Side-chain substitutions in an antibody against a Variovorax biotin/lipoyl attachment domain-containing protein

Let's begin with a histidine. It sits in a loop of our target, a biotin/lipoyl attachment domain-containing protein from Variovorax, and four consecutive residues of an antibody Fv gather around it. All the structures here are computed, so take every effect on binding as a prediction rather than a measurement.

Here is the target: MQDIALRTPQLAAWLAGTDIGLLELRTPEGTLRLGRQGDEIIELPDEEAEPELLVIHAPSVGVFLHSHPLAAAPLVRIGEHVEAGQTVGLLKIGPLLLPVTAPQAGIVDGVHAADGLAVGFGTPLVGVHPL

And here is the starting antibody: VH: EVQLLESGGGLVQPGGSLRLSCAASGFTVSSASMSWVRQAPGKGLEWVSSIYRSKSEIYYADSVKGRFTISRDNSKNTLYLQMNSLRAEDTAVYYCARPRVIRYRPLVGIGVWGQGTTVTVSS VL: QAVLTQPASLSASPGASASLTCTLRSGFRVDVYVIYWYQQKPGSPPQYLLRYHSDSDKQQGSGVPSRFSGSKDASANAGILLISGLQSEDEADYYCMIYYGMRHVFGGGTKLTVL

This is the structural model for those sequences.
């Protein structure tokens, strides 16, 4: 289970209640480093361990939509968990609505194209931090 | 402690070139996304360029694209901005910037700023 | 068309509250984006104040007093920085920012004057 990222707020809250300056937790899923800077607990980057950002790019020209035309709510918001294959937006190509899908599970960290924006091949649409 | 220190600013004529440096300490520049942000006298903040750790993606503001080049030298732990074909409107304080990692998921806001280095483009 | 619009200036009295708005352009829904706030005093670099996405997803910058807080007004499509109990040192320029298009997009800034 890849829950180190989901438990990090708990570890940061715990660390804030101590006088410990650095917490480093090594797991099969990766390494977490939390450090104290002033009054704040911050995640310290590992030189080699910062996870790669997955950027979902437009597969073709079209108009990017944040929501289905018949719905009010966006398909994703920053901070939401998504599953592999989950629709994170739509690409309108003439009369067609093509789903834009997450290729793997993760947490959305950016929505890079505005609703209704005309996009070309390779335009960044949605950023995902893999679990 | 994370610190960013810019240098290389100065007075240059229109059409000239300048290279800005940003020495980093407390982290490795290869392990983080980094940006340049500028501020013209009496004006607001304007993002200039970013270089991302993942896939080494590089992005530029339209106003500088084709004239400015962002790069880094991991052996010197330094970020660079090569500025060519300088114009009067490039006159500004240039800040080196880095995201702060506060949430362990999406971490893309600027949290650490350098002191700035001043570029003046004038005849 | 600017992505983020801030009023150019705002005045308020010591001890009062100031509400600084950051309005997103049509096509940008405020509930989709995390709003970052920065303070800049004359002659100094900007400093990170806080970010706000929701009441469960927000963060105060190191050393930033609790009288600074963020919120959103969905009906106005705006992020809001609230400064309560205004002090003379709060006189500064305030910028909002969103991460969009792999870029850091800033508002034009609001000059807050504490009279």
């Amino acid at each position: 289970m890849q829950d180190i990222a989901l438990r990090t707020p708990q570890l940061a809250a715990w660390l804030a209640g101590t006088d410990i300056g650095l917490l480093e937790l090594r797991t099969p899923e990766g390494t977490l480093r939390l450090g104290r800077q002033g009054d704040e607990i911050i995640e310290l980057p590992d030189e080699e361990a910062e996870p790669e950002l997955l950027v979902i790019h437009a597969p073709s020209v079209g108009v990017f939509l944040h929501s289905h035309p018949l719905a009010a709510a966006p398909l994703v918001r920053i901070g939401e968990h998504v599953e592999a294959g989950q629709t994170v937006g739509l690409l309108k190509i003439g009369p067609l609505l093509l789903p834009v899908t997450a290729p793997q599970a993760g947490i959305v960290d950016g929505v890079h194209a505005a609703d209704g924006l005309a996009v070309g091949f390779g335009t960044p649409l949605v950023g995902v931090h893999p679990l | 402690e994370v610190q960013l220190l810019e240098s290389g600013g100065g007075l240059v004529q229109p059409g000239g070139s300048l290279r800005l440096s940003c020495a980093a300490s407390g982290f490795t520049v290869s392990s983080a996304s980094m940006s340049w942000v500028r501020q013209a006298p009496g004006k607001g903040l304007e993002w200039v360029s970013s270089i991302y750790r993942s896939k080494s993606e590089i992005y530029y503001a339209d106003s500088v694209k084709g004239r400015f080049t962002i790069s880094r030298d991991n052996s010197k732990n330094t970020l660079y901005l090569q500025m060519n074909s300088l114009r009067a409107e490039d006159t500004a304080v240039y800040y080196c910037a880095r995201p702060r990692v506060i949430r362990y998921r999406p971490l893309v806001g600027i949290g650490v700023w350098g002191q700035g280095t001043t570029v003046t483009v004038s005849s | 068309q600017a992505v983020l619009t801030q009023p150019a200036s705002l005045s308020a009295s010591p001890g009062a509250s100031a509400s600084l708005t950051c309005t997103l352009r049509s096509g940008f829904r405020v509930d989709v984006y995390v709003i970052y706030w920065y303070q800049q005093k004359p002659g100094s670099p900007p400093q990170y104040l806080l970010r706000y996405h929701s009441d469960s997803d927000k963060q105060q910058g190191s050393g930033v007093p609790s009288r600074f807080s963020g919120s959103k007004d969905a009906s106005a499509n705006a992020g809001i920085l609230l400064i309560s109990g205004l002090q003379s040192e709060d006189e500064a320029d305030y910028y909002c920012m969103i991460y969009y298009g792999m870029r850091h997009v800033f508002g034009g800034g609001t000059k807050l004057t504490v009279l």

HC and LC mark the antibody's heavy and light chains, each numbered sequentially. Our histidine is target H112, met by LC residues 99 to 102 in CDR-L3. CDR-L1 lies across target P74 and V111, CDR-L2 meets target I78, and CDR-H2 reaches target E50.

We start in CDR-L2 with LC H53N, which likely wins on binding against the starting design. The histidine rests against target I78 and hydrogen-bonds to its backbone. Asparagine keeps that bond but gives up the packing, the pose shifts, and LC Y33 comes to lie against I78. A smaller polar side chain may leave the neighbouring loop more room to settle. We carry this substitution forward.

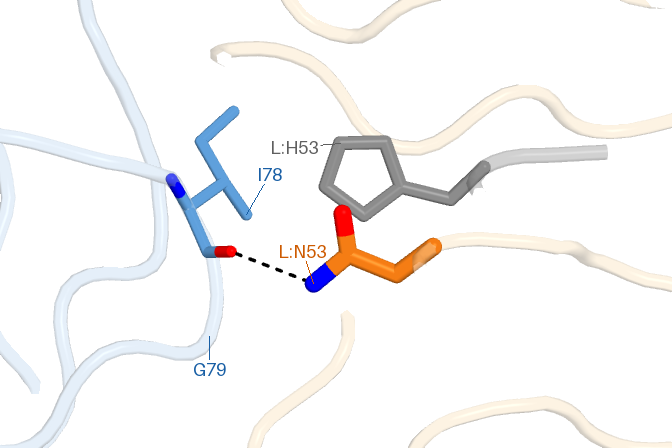
LC H53N beside target I78 and G79, with the old side chain gray, the new one orange and the target's residues blue. Only one of the repeated predictions is pictured each time, with dashes for its possible hydrogen bonds; some don't hold up in repeat predictions, and the text doesn't count them.

Judged against the best design so far, LC Y100K in CDR-L3 is predicted to bind far more weakly. The tyrosine lies against target H112 and A113, whereas the lysine variant cannot be placed reliably on the target. With no new contacts to inspect, we can only suspect that a positive charge suits this spot poorly.

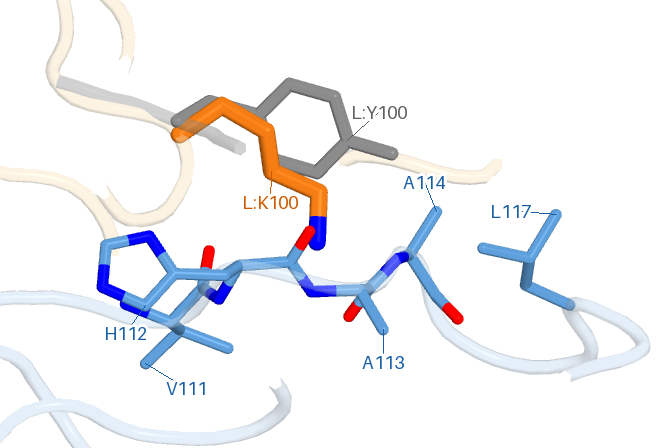
LC Y100K, laid onto the earlier design's pose, near target H112, A113 and A114.

From what the model says, LC R29D in CDR-L1 has little effect on binding. Arginine hydrogen-bonds to the backbone of target A72 and leans on P74, while aspartate only grazes the proline. The pose shifts and LC Y100 picks up target A114, which may offset the loss. We keep the arginine.

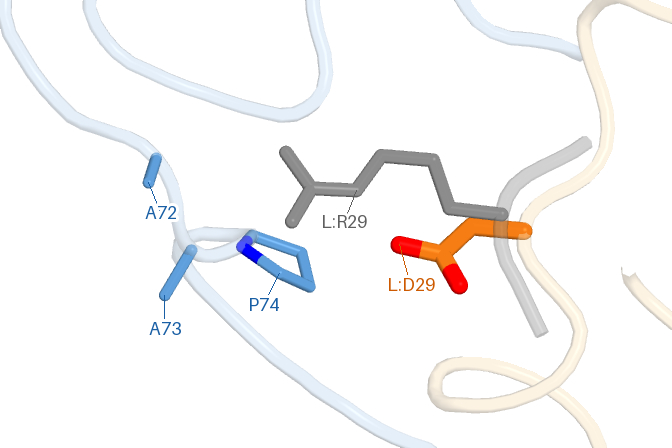
LC R29D beside target A72, A73 and P74.

What the HC R103N variant does to predicted binding is essentially nothing. This CDR-H3 arginine only brushes target E48, and asparagine finds no lasting partner, so there seems to be little at stake. Contacts appear elsewhere, including HC P106 against target P51, but bring no net benefit, and the substitution is left behind.

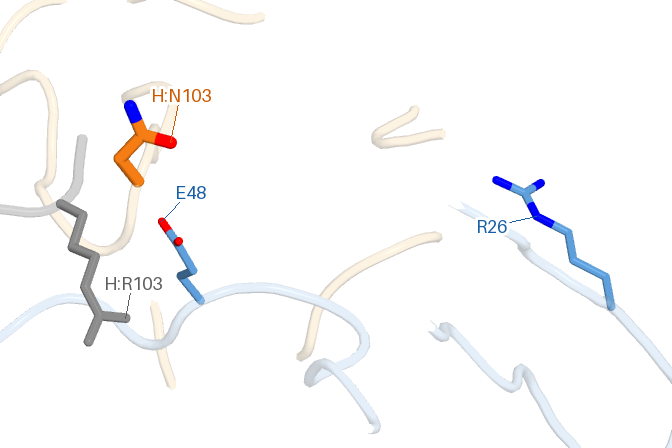
HC R103N with target R26 and E48.

With the best design so far as the baseline, HC F27L in CDR-H1 raises computed affinity. Neither phenylalanine nor leucine stays in contact with the target, so direct contacts don't explain this. The pose does move, bringing HC A32 against target E50 and LC Y100 against target A114. Perhaps the smaller hydrophobic side chain changes how its loop sits. It joins LC H53N in the design.

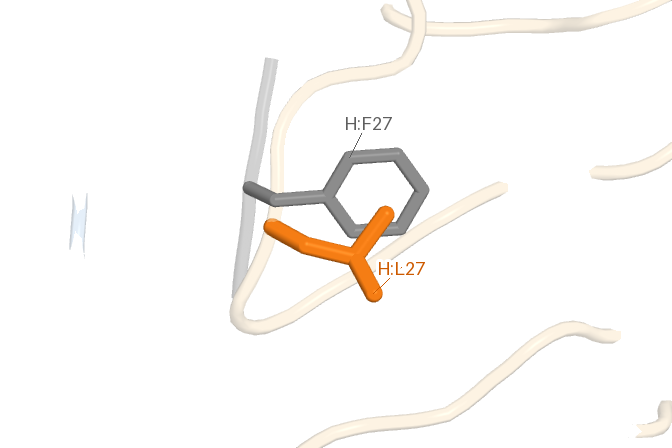
HC F27L, with the old binder laid onto the new pose and no target residue near enough to draw.

Back in CDR-L1, LC Y33S likely loses on binding, and by a wide margin. Tyrosine spans target I78 and V111 and hydrogen-bonds to the backbone of V111. Serine also has a hydroxyl, but on a side chain so short that it hardly reaches I78. Nearby, LC V32 loses its backbone bond to target I78, and LC D31 comes off target P74. The ring appears both to cover a hydrophobic patch and to brace its own loop, so tyrosine stays.

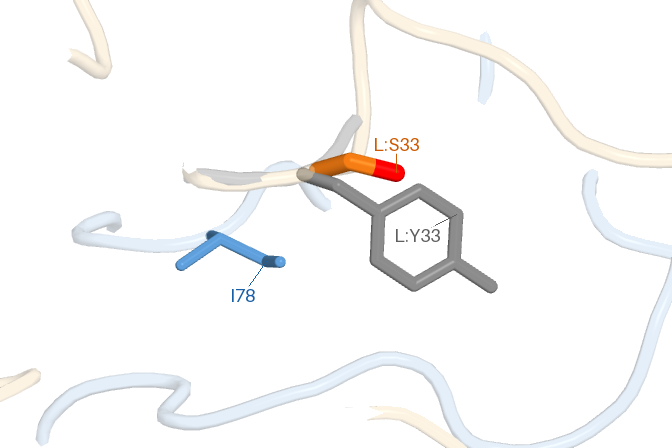
LC Y33S near target I78, with the old binder laid onto the new pose.

Judged against the best design so far, HC V108H in CDR-H3 confers improved binding in the model. Valine presses against target D109 but has nothing polar to offer a carboxylate. Histidine keeps that contact and adds a hydrogen bond, a plausible source of the gain. Elsewhere, HC S33 bonds to target E50, while LC Y99 lets go of D109. We take the histidine with us.

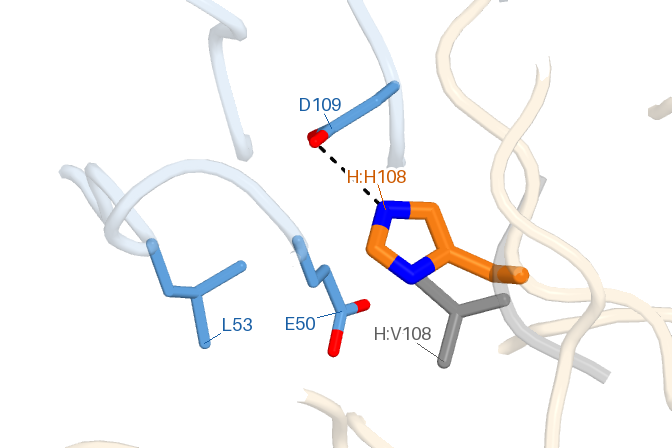
HC V108H among target E50, L53 and D109.

According to the model, LC V32L in CDR-L1 diminishes binding greatly. Valine nestles against target P74 and V111, and its backbone bonds to that of target I78. Leucine keeps P74 but trades the other two for target H66 and R77. Next door, LC Y33 loses its packing against I78 and its bond to V111. One extra carbon and a different branch point seem enough to spoil the fit, so we keep valine.

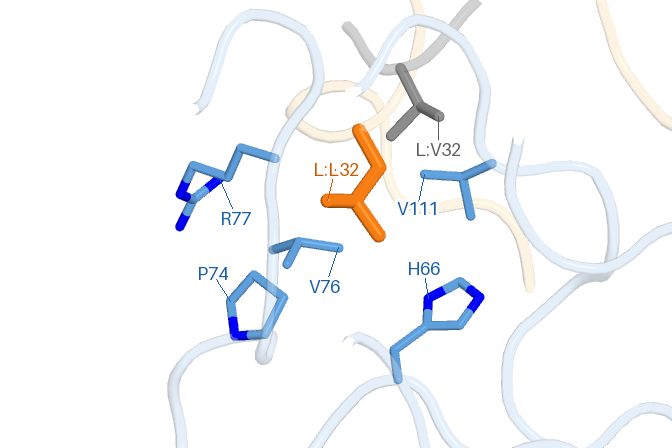
LC V32L among target H66, P74, V76, R77 and V111.

What HC G26Y in CDR-H1 does to expected binding is next to nothing. Glycine has no stable contact, whereas tyrosine hydrogen-bonds to target Q37 and lies against both Q37 and I42. Its neighbours gain contacts too, but HC S31 leaves target A49 and HC S33 loses its bond to target E50. The gains and losses may simply cancel, and glycine stays.

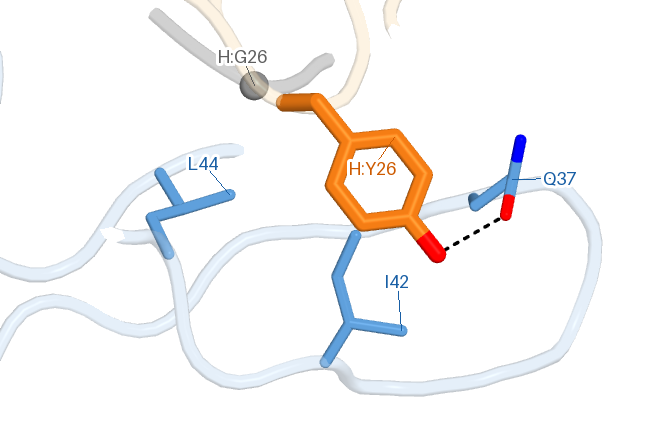
HC G26Y with target Q37, I42 and L44, the old binder laid onto the new pose.

Taking the best design so far as the baseline, LC D57I in CDR-L2 sharply lowers predicted affinity. Both side chains merely skim target G79, and HC T28 even gains contacts, so the interface offers no clear explanation. Aspartate might support the loop's shape or suit a solvent-exposed position better, but that is conjecture. We set the variant aside.

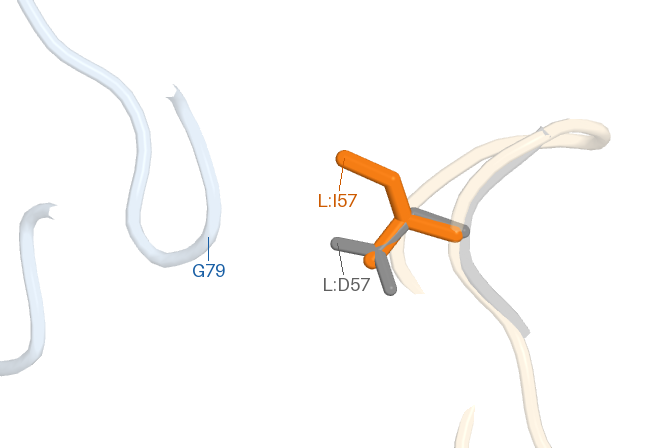
LC D57I near target G79, with the old binder laid onto the new pose.

Returning to CDR-L3, LC Y100Q likely wins on binding against the best design so far. Tyrosine at this stage covers target H112, A113 and A114 and bonds to the backbone of A114. Glutamine exchanges all that for a hydrogen bond to the backbone of H112. HC R105 also gains a bond to the backbone of target G79, though HC S31 comes off target A49. Recall the lysine here: the ring is apparently dispensable, and a neutral amide may suit this stretch of backbone where a charged amine does not. Glutamine is carried forward.

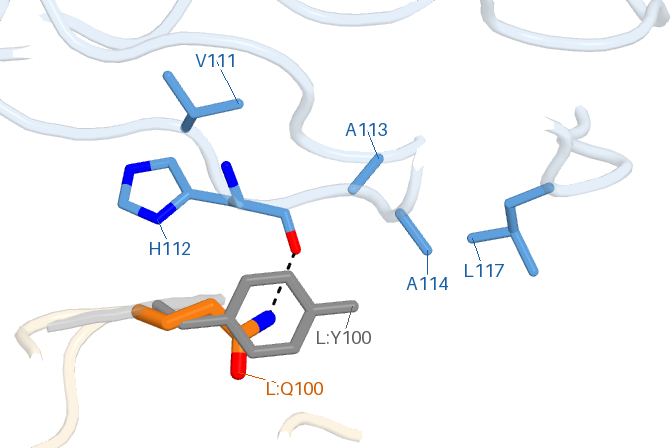
LC Y100Q beside target V111, H112, A113, A114 and L117.

Compared with that design, HC S31Y in CDR-H1 confers about the same predicted binding. Serine hydrogen-bonds to target E47. Tyrosine bonds to target E24 instead and stretches along E47, E48 and A49, while the backbone bond to target E50 survives. Covering more of this acidic loop may only repay the bond given up, and we stay with serine.

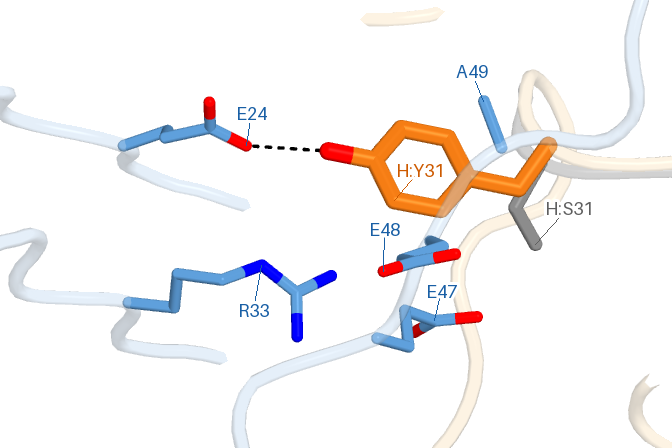
HC S31Y with target E24, R33, E47, E48 and A49, the old binder laid onto the new pose.

From what the model says, LC G101A in CDR-L3 likely leaves binding as it is. Both residues hydrogen-bond to target H112 through their own backbone, so the added methyl seems to be tolerated without contributing. Glycine remains.

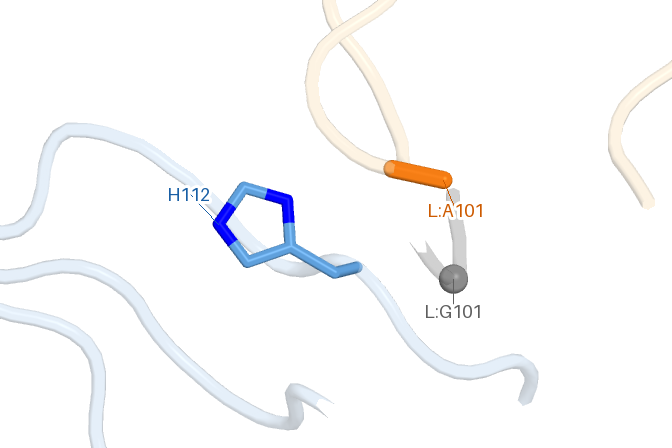
LC G101A beside target H112.

What the LC V32D variant does to modelled binding is reduce it severely. Valine's packing against target P74 and V111 disappears, as does its backbone bond to I78, and aspartate makes only glancing contact with target H66 and I78. The pose shifts, breaking hydrogen bonds from LC G27, LC R29 and HC R105. A carboxylate is probably costly to bury against this nonpolar patch. Together with the leucine result, that suggests a position needing both compactness and hydrophobicity, and valine stays.

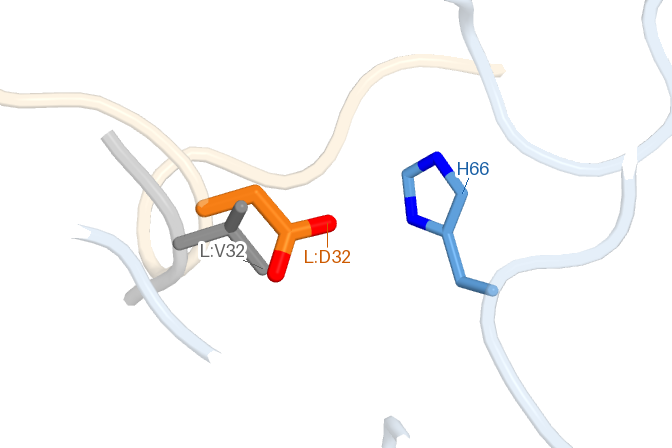
LC V32D near target H66, with the old binder laid onto the new pose.

The best design overall therefore combines LC H53N, LC Y100Q, HC F27L and HC V108H, and it is predicted to bind far better than the start, with a confidently modelled interface.

Here is its sequence: VH: EVQLLESGGGLVQPGGSLRLSCAASGLTVSSASMSWVRQAPGKGLEWVSSIYRSKSEIYYADSVKGRFTISRDNSKNTLYLQMNSLRAEDTAVYYCARPRVIRYRPLHGIGVWGQGTTVTVSS VL: QAVLTQPASLSASPGASASLTCTLRSGFRVDVYVIYWYQQKPGSPPQYLLRYNSDSDKQQGSGVPSRFSGSKDASANAGILLISGLQSEDEADYYCMIYQGMRHVFGGGTKLTVL

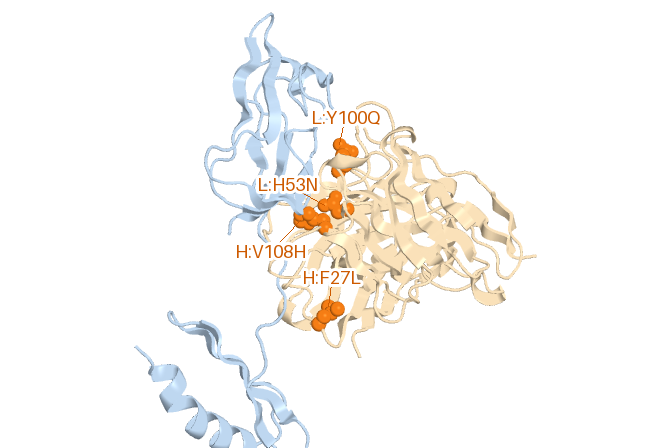
The whole final complex, with the target pale blue, the binder pale orange and the side chains that differ from the start as orange spheres.

So what does this target want? At the hydrophobic patch of target P74, I78 and V111, the predictions favor a compact valine at LC 32 and a tyrosine at LC 33 that can both pack and hydrogen-bond. Around it they favor well-placed polar groups: asparagine at LC 53 for the backbone of target I78, glutamine at LC 100 for the backbone of target H112, and histidine at HC 108 for target D109. They also prefer leucine at HC 27 and aspartate at LC 57, for reasons the contacts leave open.

The same predictions argue against leucine or aspartate at LC 32, serine at LC 33, lysine at LC 100 and isoleucine at LC 57. Tyrosines at HC 26 or HC 31 add contact without adding expected affinity, so on this surface the fit of a side chain appears to matter more than how much it touches.